The target is the probable glycine cleavage system H protein.

Target sequence: MGGQVIEVEVAGVRFLLRKDLRYTESDEWARLEDGVATVGITDFAQKELKDIVGVELPEKGRKVKKGEAVATVESIKATADIYAPLSGEIVDVNEKLLDQPELINDDPYGEGWIFKIKVEDPGEFESLLTPEQYVESVRKRKE

Starting minibinder: SLTREELIEGYRRGMEALIESMTDDPELKAFLYNSLAQAVARLQARPDLTREQLIKKMKQGVPIMLRVRDVYQRHKAAAAAQ

Predicted starting complex, target first:
Amino acid sequence: MGGQVIEVEVAGVRFLLRKDLRYTESDEWARLEDGVATVGITDFAQKELKDIVGVELPEKGRKVKKGEAVATVESIKATADIYAPLSGEIVDVNEKLLDQPELINDDPYGEGWIFKIKVEDPGEFESLLTPEQYVESVRKRKE
Amino acid sequence: SLTREELIEGYRRGMEALIESMTDDPELKAFLYNSLAQAVARLQARPDLTREQLIKKMKQGVPIMLRVRDVYQRHKAAAAAQ
Repeated sequence: MGGQVIEVEVAGVRFLLRKDLRYTESDEWARLEDGVATVGITDFAQKELKDIVGVELPEKGRKVKKGEAVATVESIKATADIYAPLSGEIVDVNEKLLDQPELINDDPYGEGWIFKIKVEDPGEFESLLTPEQYVESVRKRKE
Repeated sequence: SLTREELIEGYRRGMEALIESMTDDPELKAFLYNSLAQAVARLQARPDLTREQLIKKMKQGVPIMLRVRDVYQRHKAAAAAQ
């Protein structure tokens, strides 16, 4: 069931990607299944943030637009806004992160998922970055 | 009943008192005060939240600050052991 994993290194940071996901320039990942996208932050992002100590989850039922800040991740290093990769409605949030925010560090593509969006426009998913395009996005920022 | 602004101010004051009770370390206090300021700003930016939603978000602040202290102390102890 899981997709193939790619390991890359950019500017001394080694991180994993999954081939079955799409990505954003602000370090979110999305997996689309049956009109619902599961969203989290990438392995690169969690490594850059260090220990994650908290998550501010969005409200279920909230309608959001692509690019809108909808969640916040707090680490011992910094606070980062998490942006909606797709327009739609928040239909689920990972409340386990309220007690175990370190799941984002330990399993960013699995148990570290943050919220789910019922997608309004499937065409927006096709516009998200592929794994290879995401690597290039990270490379450009770190140069 | 308290206004939205009074709820947010009460939250800020309560969390400041918690920070002062949690630690005397100036670096950790500076981090926690900055984190609190950002949290207050995010609450102020969401006038659309209901009273119940606002209070739910405020309640998340205490576990986060305690976790920050625990992580900070662990890193400090590890550095001292080197």

Every structure and binding outcome here is computed; none has been measured.

In the starting binder, our first baseline, Lys57 forms a salt bridge with target Glu59 and hydrogen-bonds to the target's Leu57 backbone, while Val68 rests on target Val53. After Lys57→Tyr + Val68→Ile, how well does this binder bind?

Result: Better than before, by prediction, so this mutant becomes the baseline. Tyr57 hydrogen-bonds to the same partners and also lies against target Glu56, while the longer Ile68 reaches target Ile76. Added packing at either position may explain the gain.

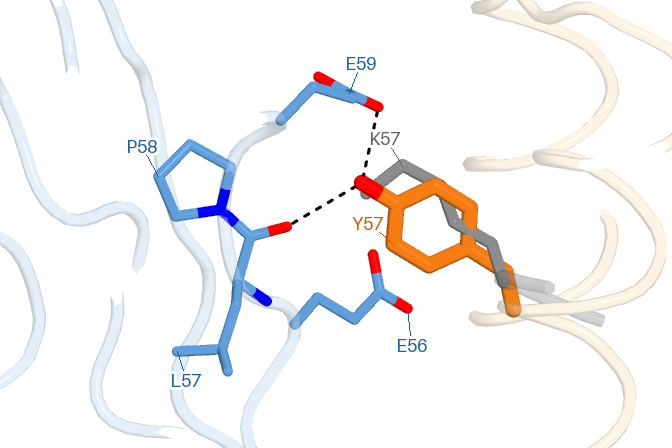
Lys57→Tyr, with the old side chain gray, the new one orange, and target Glu56, Leu57, Pro58 and Glu59 blue. These views use one predicted model apiece and draw its polar contacts as dashes; the text counts only contacts that most of the models share.

Binder Arg42, Arg46 and Arg74 form salt bridges with target Glu56, Glu59 and Asp51, respectively, and Gln60 touches target Leu98. Does the Arg42→Leu + Arg46→Tyr + Gln60→Glu + Arg74→Phe mutant bind less well than the baseline?

Result: Yes, it is predicted to bind far less well, and no reliable bound structure emerges. Removing positive charges while adding a negative one probably suits this acidic surface poorly.

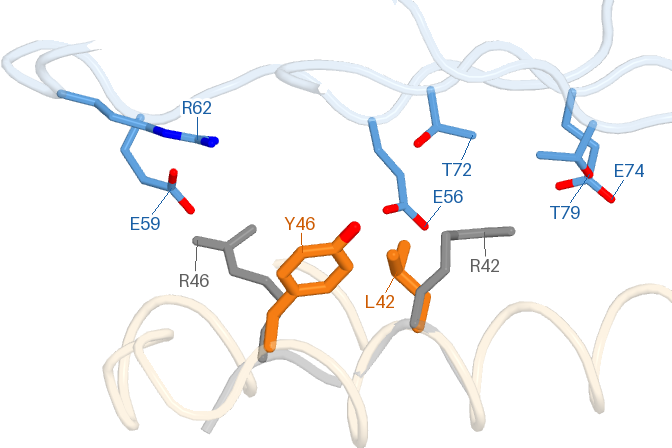
Arg42→Leu + Arg46→Tyr, overlaid on the baseline pose near target Glu56, Glu59 and Arg62.

Binder Phe31 touches target Ile76, Arg42 pairs with target Glu56, Ile64 covers target Val53 and Gly54, and Arg67 hydrogen-bonds to the target backbone at Val53 and Leu98. Is Phe31→Met + Arg42→Gln + Ile64→Gln + Arg67→Leu harmful or helpful?

Result: Very harmful, the prediction suggests. The binder's placement becomes uncertain, perhaps because charge pairing, nonpolar packing and backbone bonding are all disturbed together.

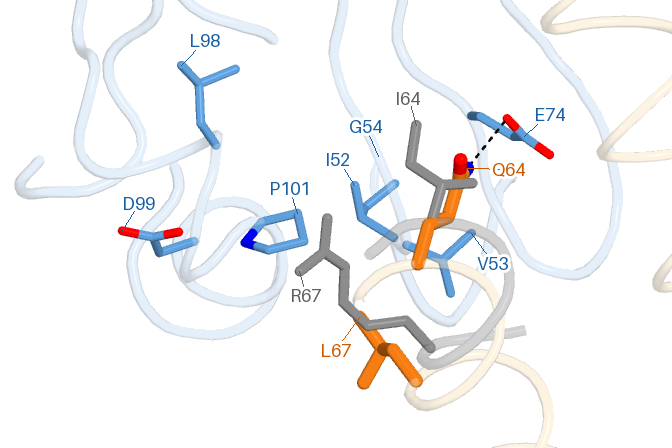
Arg67→Leu + Ile64→Gln beside target Val53, Gly54, Leu98 and Pro101.

Binder Tyr72 only grazes target Ile76. Ile64 sits on target Val53 and Gly54, while Arg46 and Arg74 pair with target Glu59 and Asp51. Would you rate Arg46→Tyr + Ile64→Ala + Tyr72→Asp + Arg74→Lys as positive, negative or null for affinity?

Result: Strongly negative, as computed, with no dependable pose. Alanine may leave a hollow where isoleucine was, and the shift toward negative charge may add to the cost.

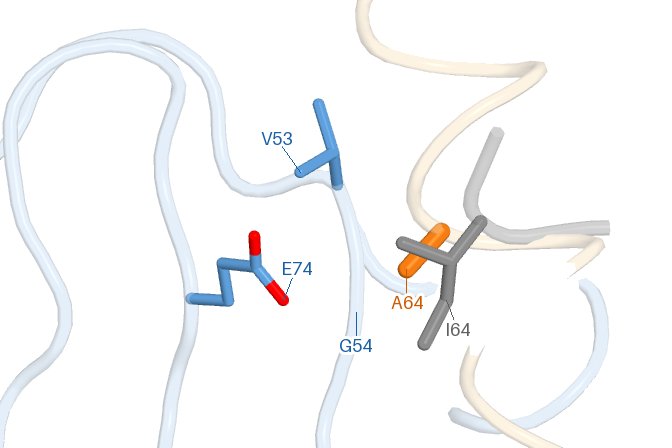
Ile64→Ala beside target Val53, Gly54 and Glu74.

On the binder's second helix, Phe31 leans on target Ile76, while Arg42 pairs with target Glu56 and lies against target Thr72. After Phe31→Gln + Arg42→Glu, how well does this binder bind?

Result: Much less well, in the prediction, and without a clear docking position. The likely culprit is an acid facing target Glu56, although Gln31 could contribute.

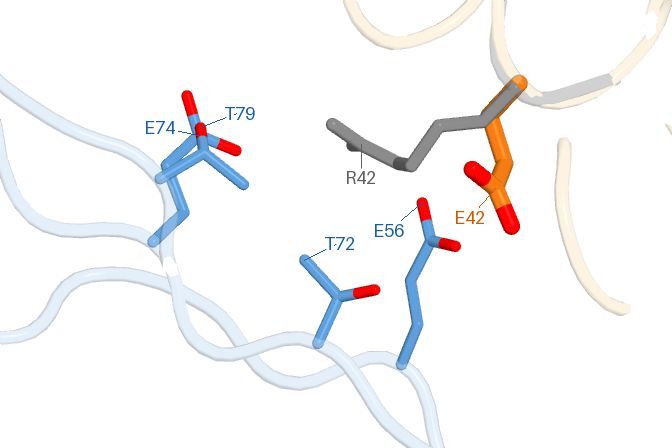
Arg42→Glu, overlaid on the baseline pose near target Glu56, Thr72 and Glu74.

On the binder's third helix, Tyr57 contacts target Glu56, Leu57 and Glu59, and Arg74 pairs with target Asp51. Does the Tyr57→His + Arg74→His mutant bind less well than the baseline?

Result: Yes, modelled binding is weaker. His57 keeps only the hydrogen bond to target Glu59, and His74 finds no lasting partner. Histidine, shorter and mostly uncharged, seems a poor substitute.

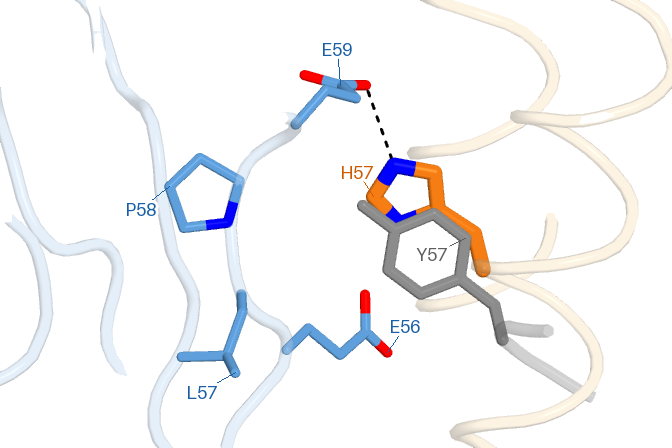
Tyr57→His beside target Glu56, Leu57 and Glu59.

Binder Gln38 hydrogen-bonds to target Thr79, Phe31 meets target Ile76, and Arg46 and Arg74 hold target Glu59 and Asp51. Is Phe31→Trp + Gln38→Ser + Arg46→His + Arg74→Tyr harmful or helpful?

Result: Harmful to predicted binding. Trp31 and Ser38 preserve the old contacts, but His46 and Tyr74 disengage, and binder Tyr57 loses its hydrogen bonds. The missing salt bridges are a plausible cause.

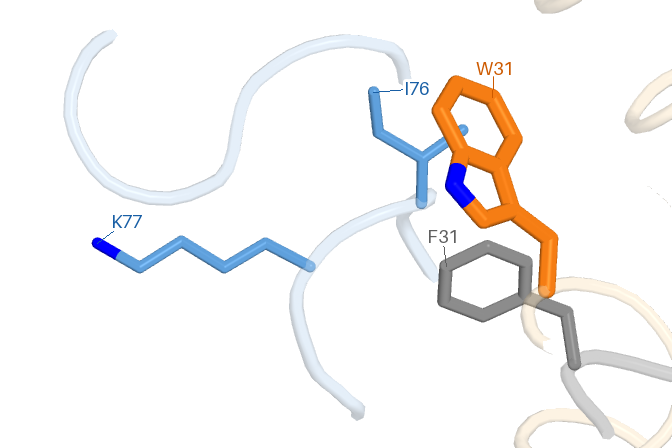
Phe31→Trp beside target Ile76 and Lys77.

Binder Ser35 hydrogen-bonds to target Glu74, and Ile64 lies over the target strand at Val53 and Gly54. Is Ser35→Lys + Ile64→His positive, negative or null for affinity?

Result: Strongly negative, by prediction. Lys35 gains a salt bridge to target Glu74 and a bond to the target's Ser75 backbone. However, His64 trades the strand packing for a hydrogen bond to that same glutamate, and binder Arg46 and Tyr57 lose their bonds to target Glu59. A polar ring at position 64 may unseat the helix.

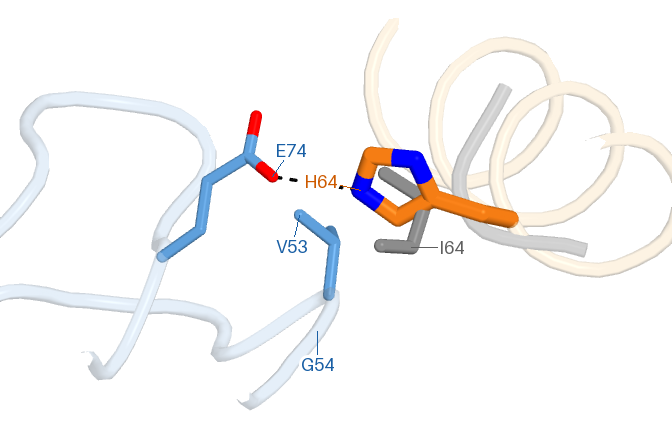
Ile64→His beside target Val53, Gly54 and Glu74.

Binder Ile68 touches target Val53 and Ile76, Val71 touches target Asp51 and Ile76, and Arg46 and Arg74 pair with target Glu59 and Asp51. After Arg46→Lys + Ile68→Lys + Val71→Ile + Arg74→Lys, how well does this binder bind?

Result: Less well than before, as modelled. Ile71 keeps valine's contacts and Lys68 adds a salt bridge to target Glu74, but Lys46 switches to target Glu56, Lys74 loses its partner, and binder Ser35 and Tyr57 give up hydrogen bonds. Keeping the charge apparently does not reproduce arginine's reach and geometry.

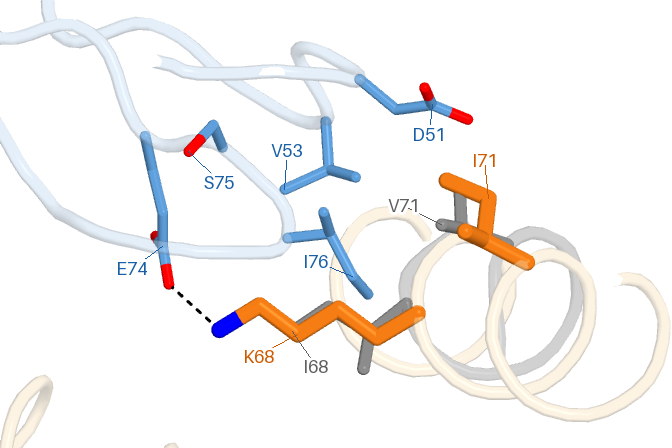
Ile68→Lys + Val71→Ile beside target Asp51, Val53, Glu74 and Ile76.

Binder Gln38 and Gln60 contact target Thr79 and Leu98, respectively. Tyr57 bonds to the target backbone at Leu57, as Arg67 does at target Val53 and Leu98. Does the Gln38→Asp + Tyr57→His + Gln60→Glu + Arg67→Gly mutant bind less well than the baseline?

Result: Yes, computed binding is far weaker, and the complex has no trustworthy arrangement. The target may repel the new acids, while glycine removes arginine's bonding groups and could loosen the helix.

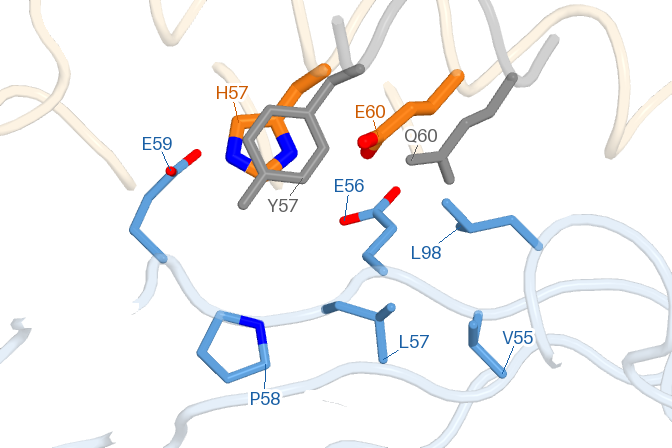
Tyr57→His + Gln60→Glu beside target Glu56, Leu57, Glu59 and Leu98.

Binder Ser35 bonds to target Glu74, Ile68 spans target Val53 and Ile76, and Val71 meets target Asp51 and Ile76. Is Ser35→Arg + Ile68→Leu + Val71→Glu harmful or helpful?

Result: Helpful, the prediction suggests, and all three mutations enter the baseline. Arg35 forms a salt bridge with target Glu74, bonds to the target backbone at Ser75 and Ile76, and rests on target Ala78. Leu68 and Glu71 both touch target Val53. Arginine's network may outweigh the repulsion between Glu71 and nearby target Asp51, though its effect is not isolated.

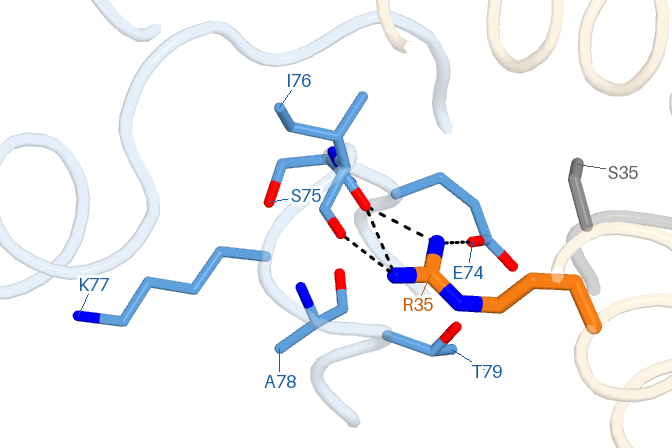
Ser35→Arg beside target Glu74, Ser75, Ile76 and Ala78.

Binder Ala39 just brushes target Glu56, while Arg42 now pairs with target Glu56 and Glu74. Would you rate Ala39→Gly + Arg42→Ile as positive, negative or null for affinity?

Result: Strongly negative in the prediction, which settles on no convincing pose. Isoleucine cannot make salt bridges, the likeliest reason, and glycine may also destabilize the second helix.

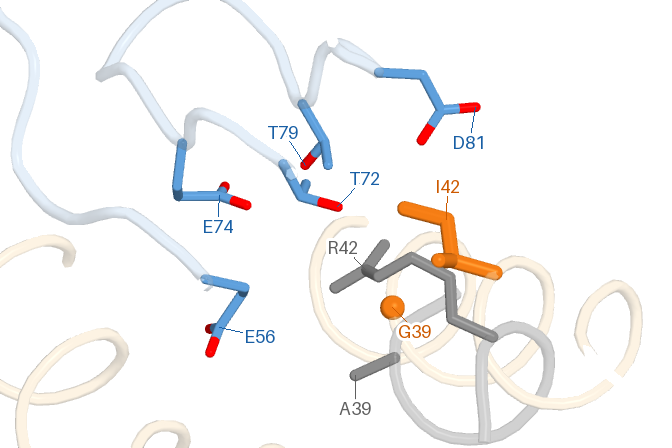
Arg42→Ile + Ala39→Gly beside target Glu56, Thr72 and Glu74.

Binder Phe31 and His75 both lie against target Ile76, whereas Lys59 and Lys76 of the binder have no regular partner. After Phe31→Leu + Lys59→Glu + His75→Gln + Lys76→Arg, how well does this binder bind?

Result: It is expected to bind better and becomes the baseline. Leu31 and Gln75 only skim target Ile76, and binder Glu59 and Arg76 remain unengaged. Elsewhere, binder Tyr57 and Gln60 settle against target Glu56, and Leu68 reaches target Ile76. The mutated residues' own contacts do not explain the gain.

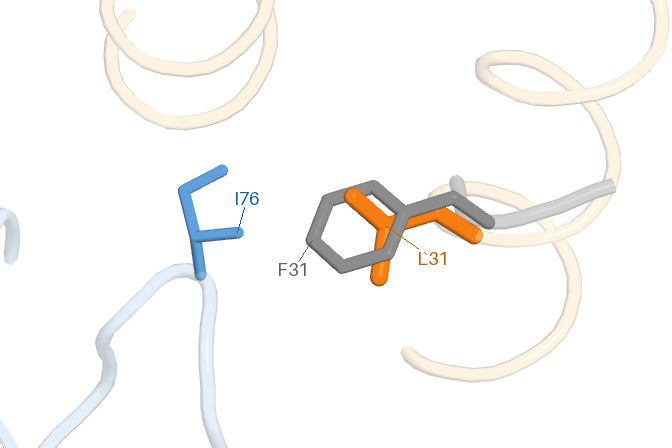
Phe31→Leu beside target Ile76.

Binder Leu68 now nestles against target Val53 and Ile76, and Arg74 still pairs with target Asp51. Does the Leu68→Tyr + Arg74→Phe mutant bind less well than the baseline?

Result: Yes, far less well, as computed. Tyr68 keeps the same neighbours, but Phe74 makes no persistent contact. The lost salt bridge probably matters, and tyrosine's bulk may add strain.

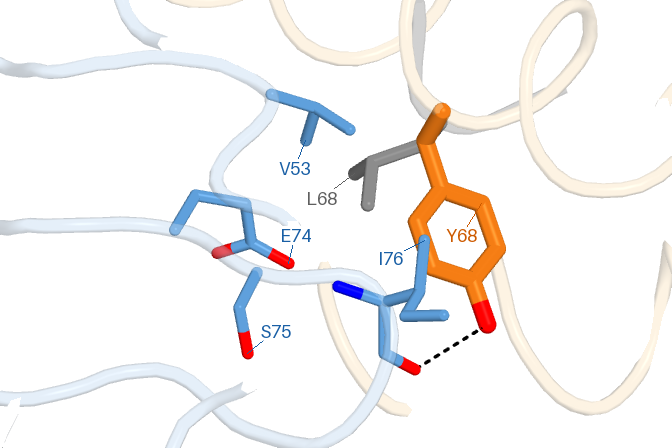
Leu68→Tyr beside target Val53, Glu74 and Ile76.

Binder Tyr57 lies on target Glu56 and hydrogen-bonds to target Glu59, while Ile64 now touches target Glu74. Is Tyr57→Phe + Ile64→Val harmful or helpful?

Result: Harmful to modelled binding. Val64 fits against target Gly54 and Glu74, but Phe57 loses its hold, and binder Gln60 lets go of target Glu56 and Leu57. This suggests that tyrosine's hydroxyl helps anchor the region.

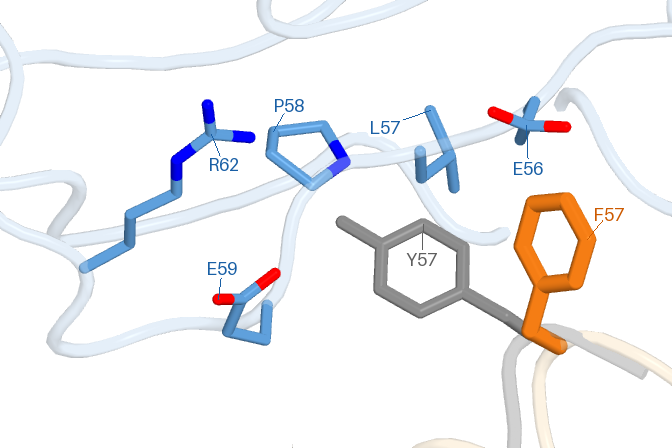
Tyr57→Phe beside target Glu56, Leu57 and Glu59.

Binder Arg35 grips target Glu74 and the adjoining backbone, while Arg42, Arg46 and Tyr57 between them engage target Glu56 and Glu59. Is Arg35→Ile + Arg42→Val + Arg46→Lys + Tyr57→Ile positive, negative or null for affinity?

Result: Strongly negative, by prediction, and the binder cannot be placed reliably. The branched nonpolar side chains presumably leave the target's acids without partners.

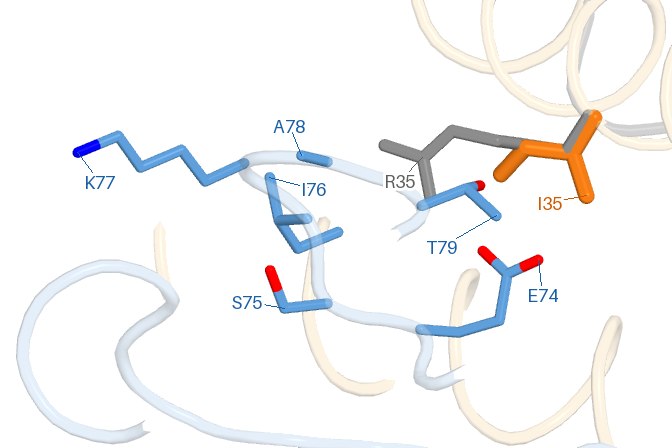
Arg35→Ile, overlaid on the baseline pose near target Glu74, Ser75, Ile76 and Ala78.

The best design is therefore the standing baseline, Phe31→Leu + Ser35→Arg + Lys57→Tyr + Lys59→Glu + Val68→Leu + Val71→Glu + His75→Gln + Lys76→Arg. It is predicted to bind far better than the start, with a confidently modelled interface.

Final sequence: SLTREELIEGYRRGMEALIESMTDDPELKALLYNRLAQAVARLQARPDLTREQLIKYMEQGVPIMLRLRDEYQRQRAAAAAQ

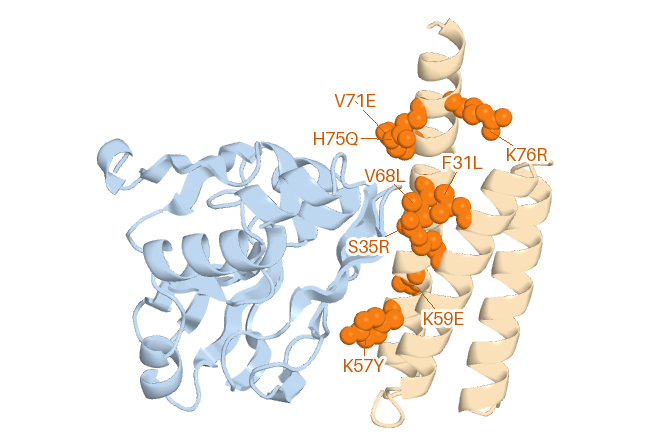
The final complex, with the target pale blue, the binder pale orange, and side chains that differ from the start as orange spheres.

So what does this target want? The predictions favor arginines at binder positions 35, 42, 46 and 74, facing target Glu74, Glu56, Glu59 and Asp51, respectively. Every mutant lacking Arg42 loses its defined pose, and every one lacking Arg74 fares worse, although other mutations always accompany these changes. Hydrogen bonds complete the polar side of the interface: binder Tyr57 to target Glu59, and binder Gln60 and Arg67 to the target backbone at Leu57 and Leu98.

They also favor medium-sized aliphatic side chains around target Val53, Glu74 and Ile76: isoleucine at binder position 64, and leucine or isoleucine at 68. Binder position 31 does not appear to need an aromatic ring.

The predictions argue against replacing the interface arginines, even with lysine, removing the hydroxyl of Tyr57, or making position 64 small or polar. New acids at binder positions 38, 42, 60 and 72 occur only in mutants predicted to bind far worse, yet the best design carries glutamates at 59 and 71, so the cost of a negative charge seems to depend on where it sits.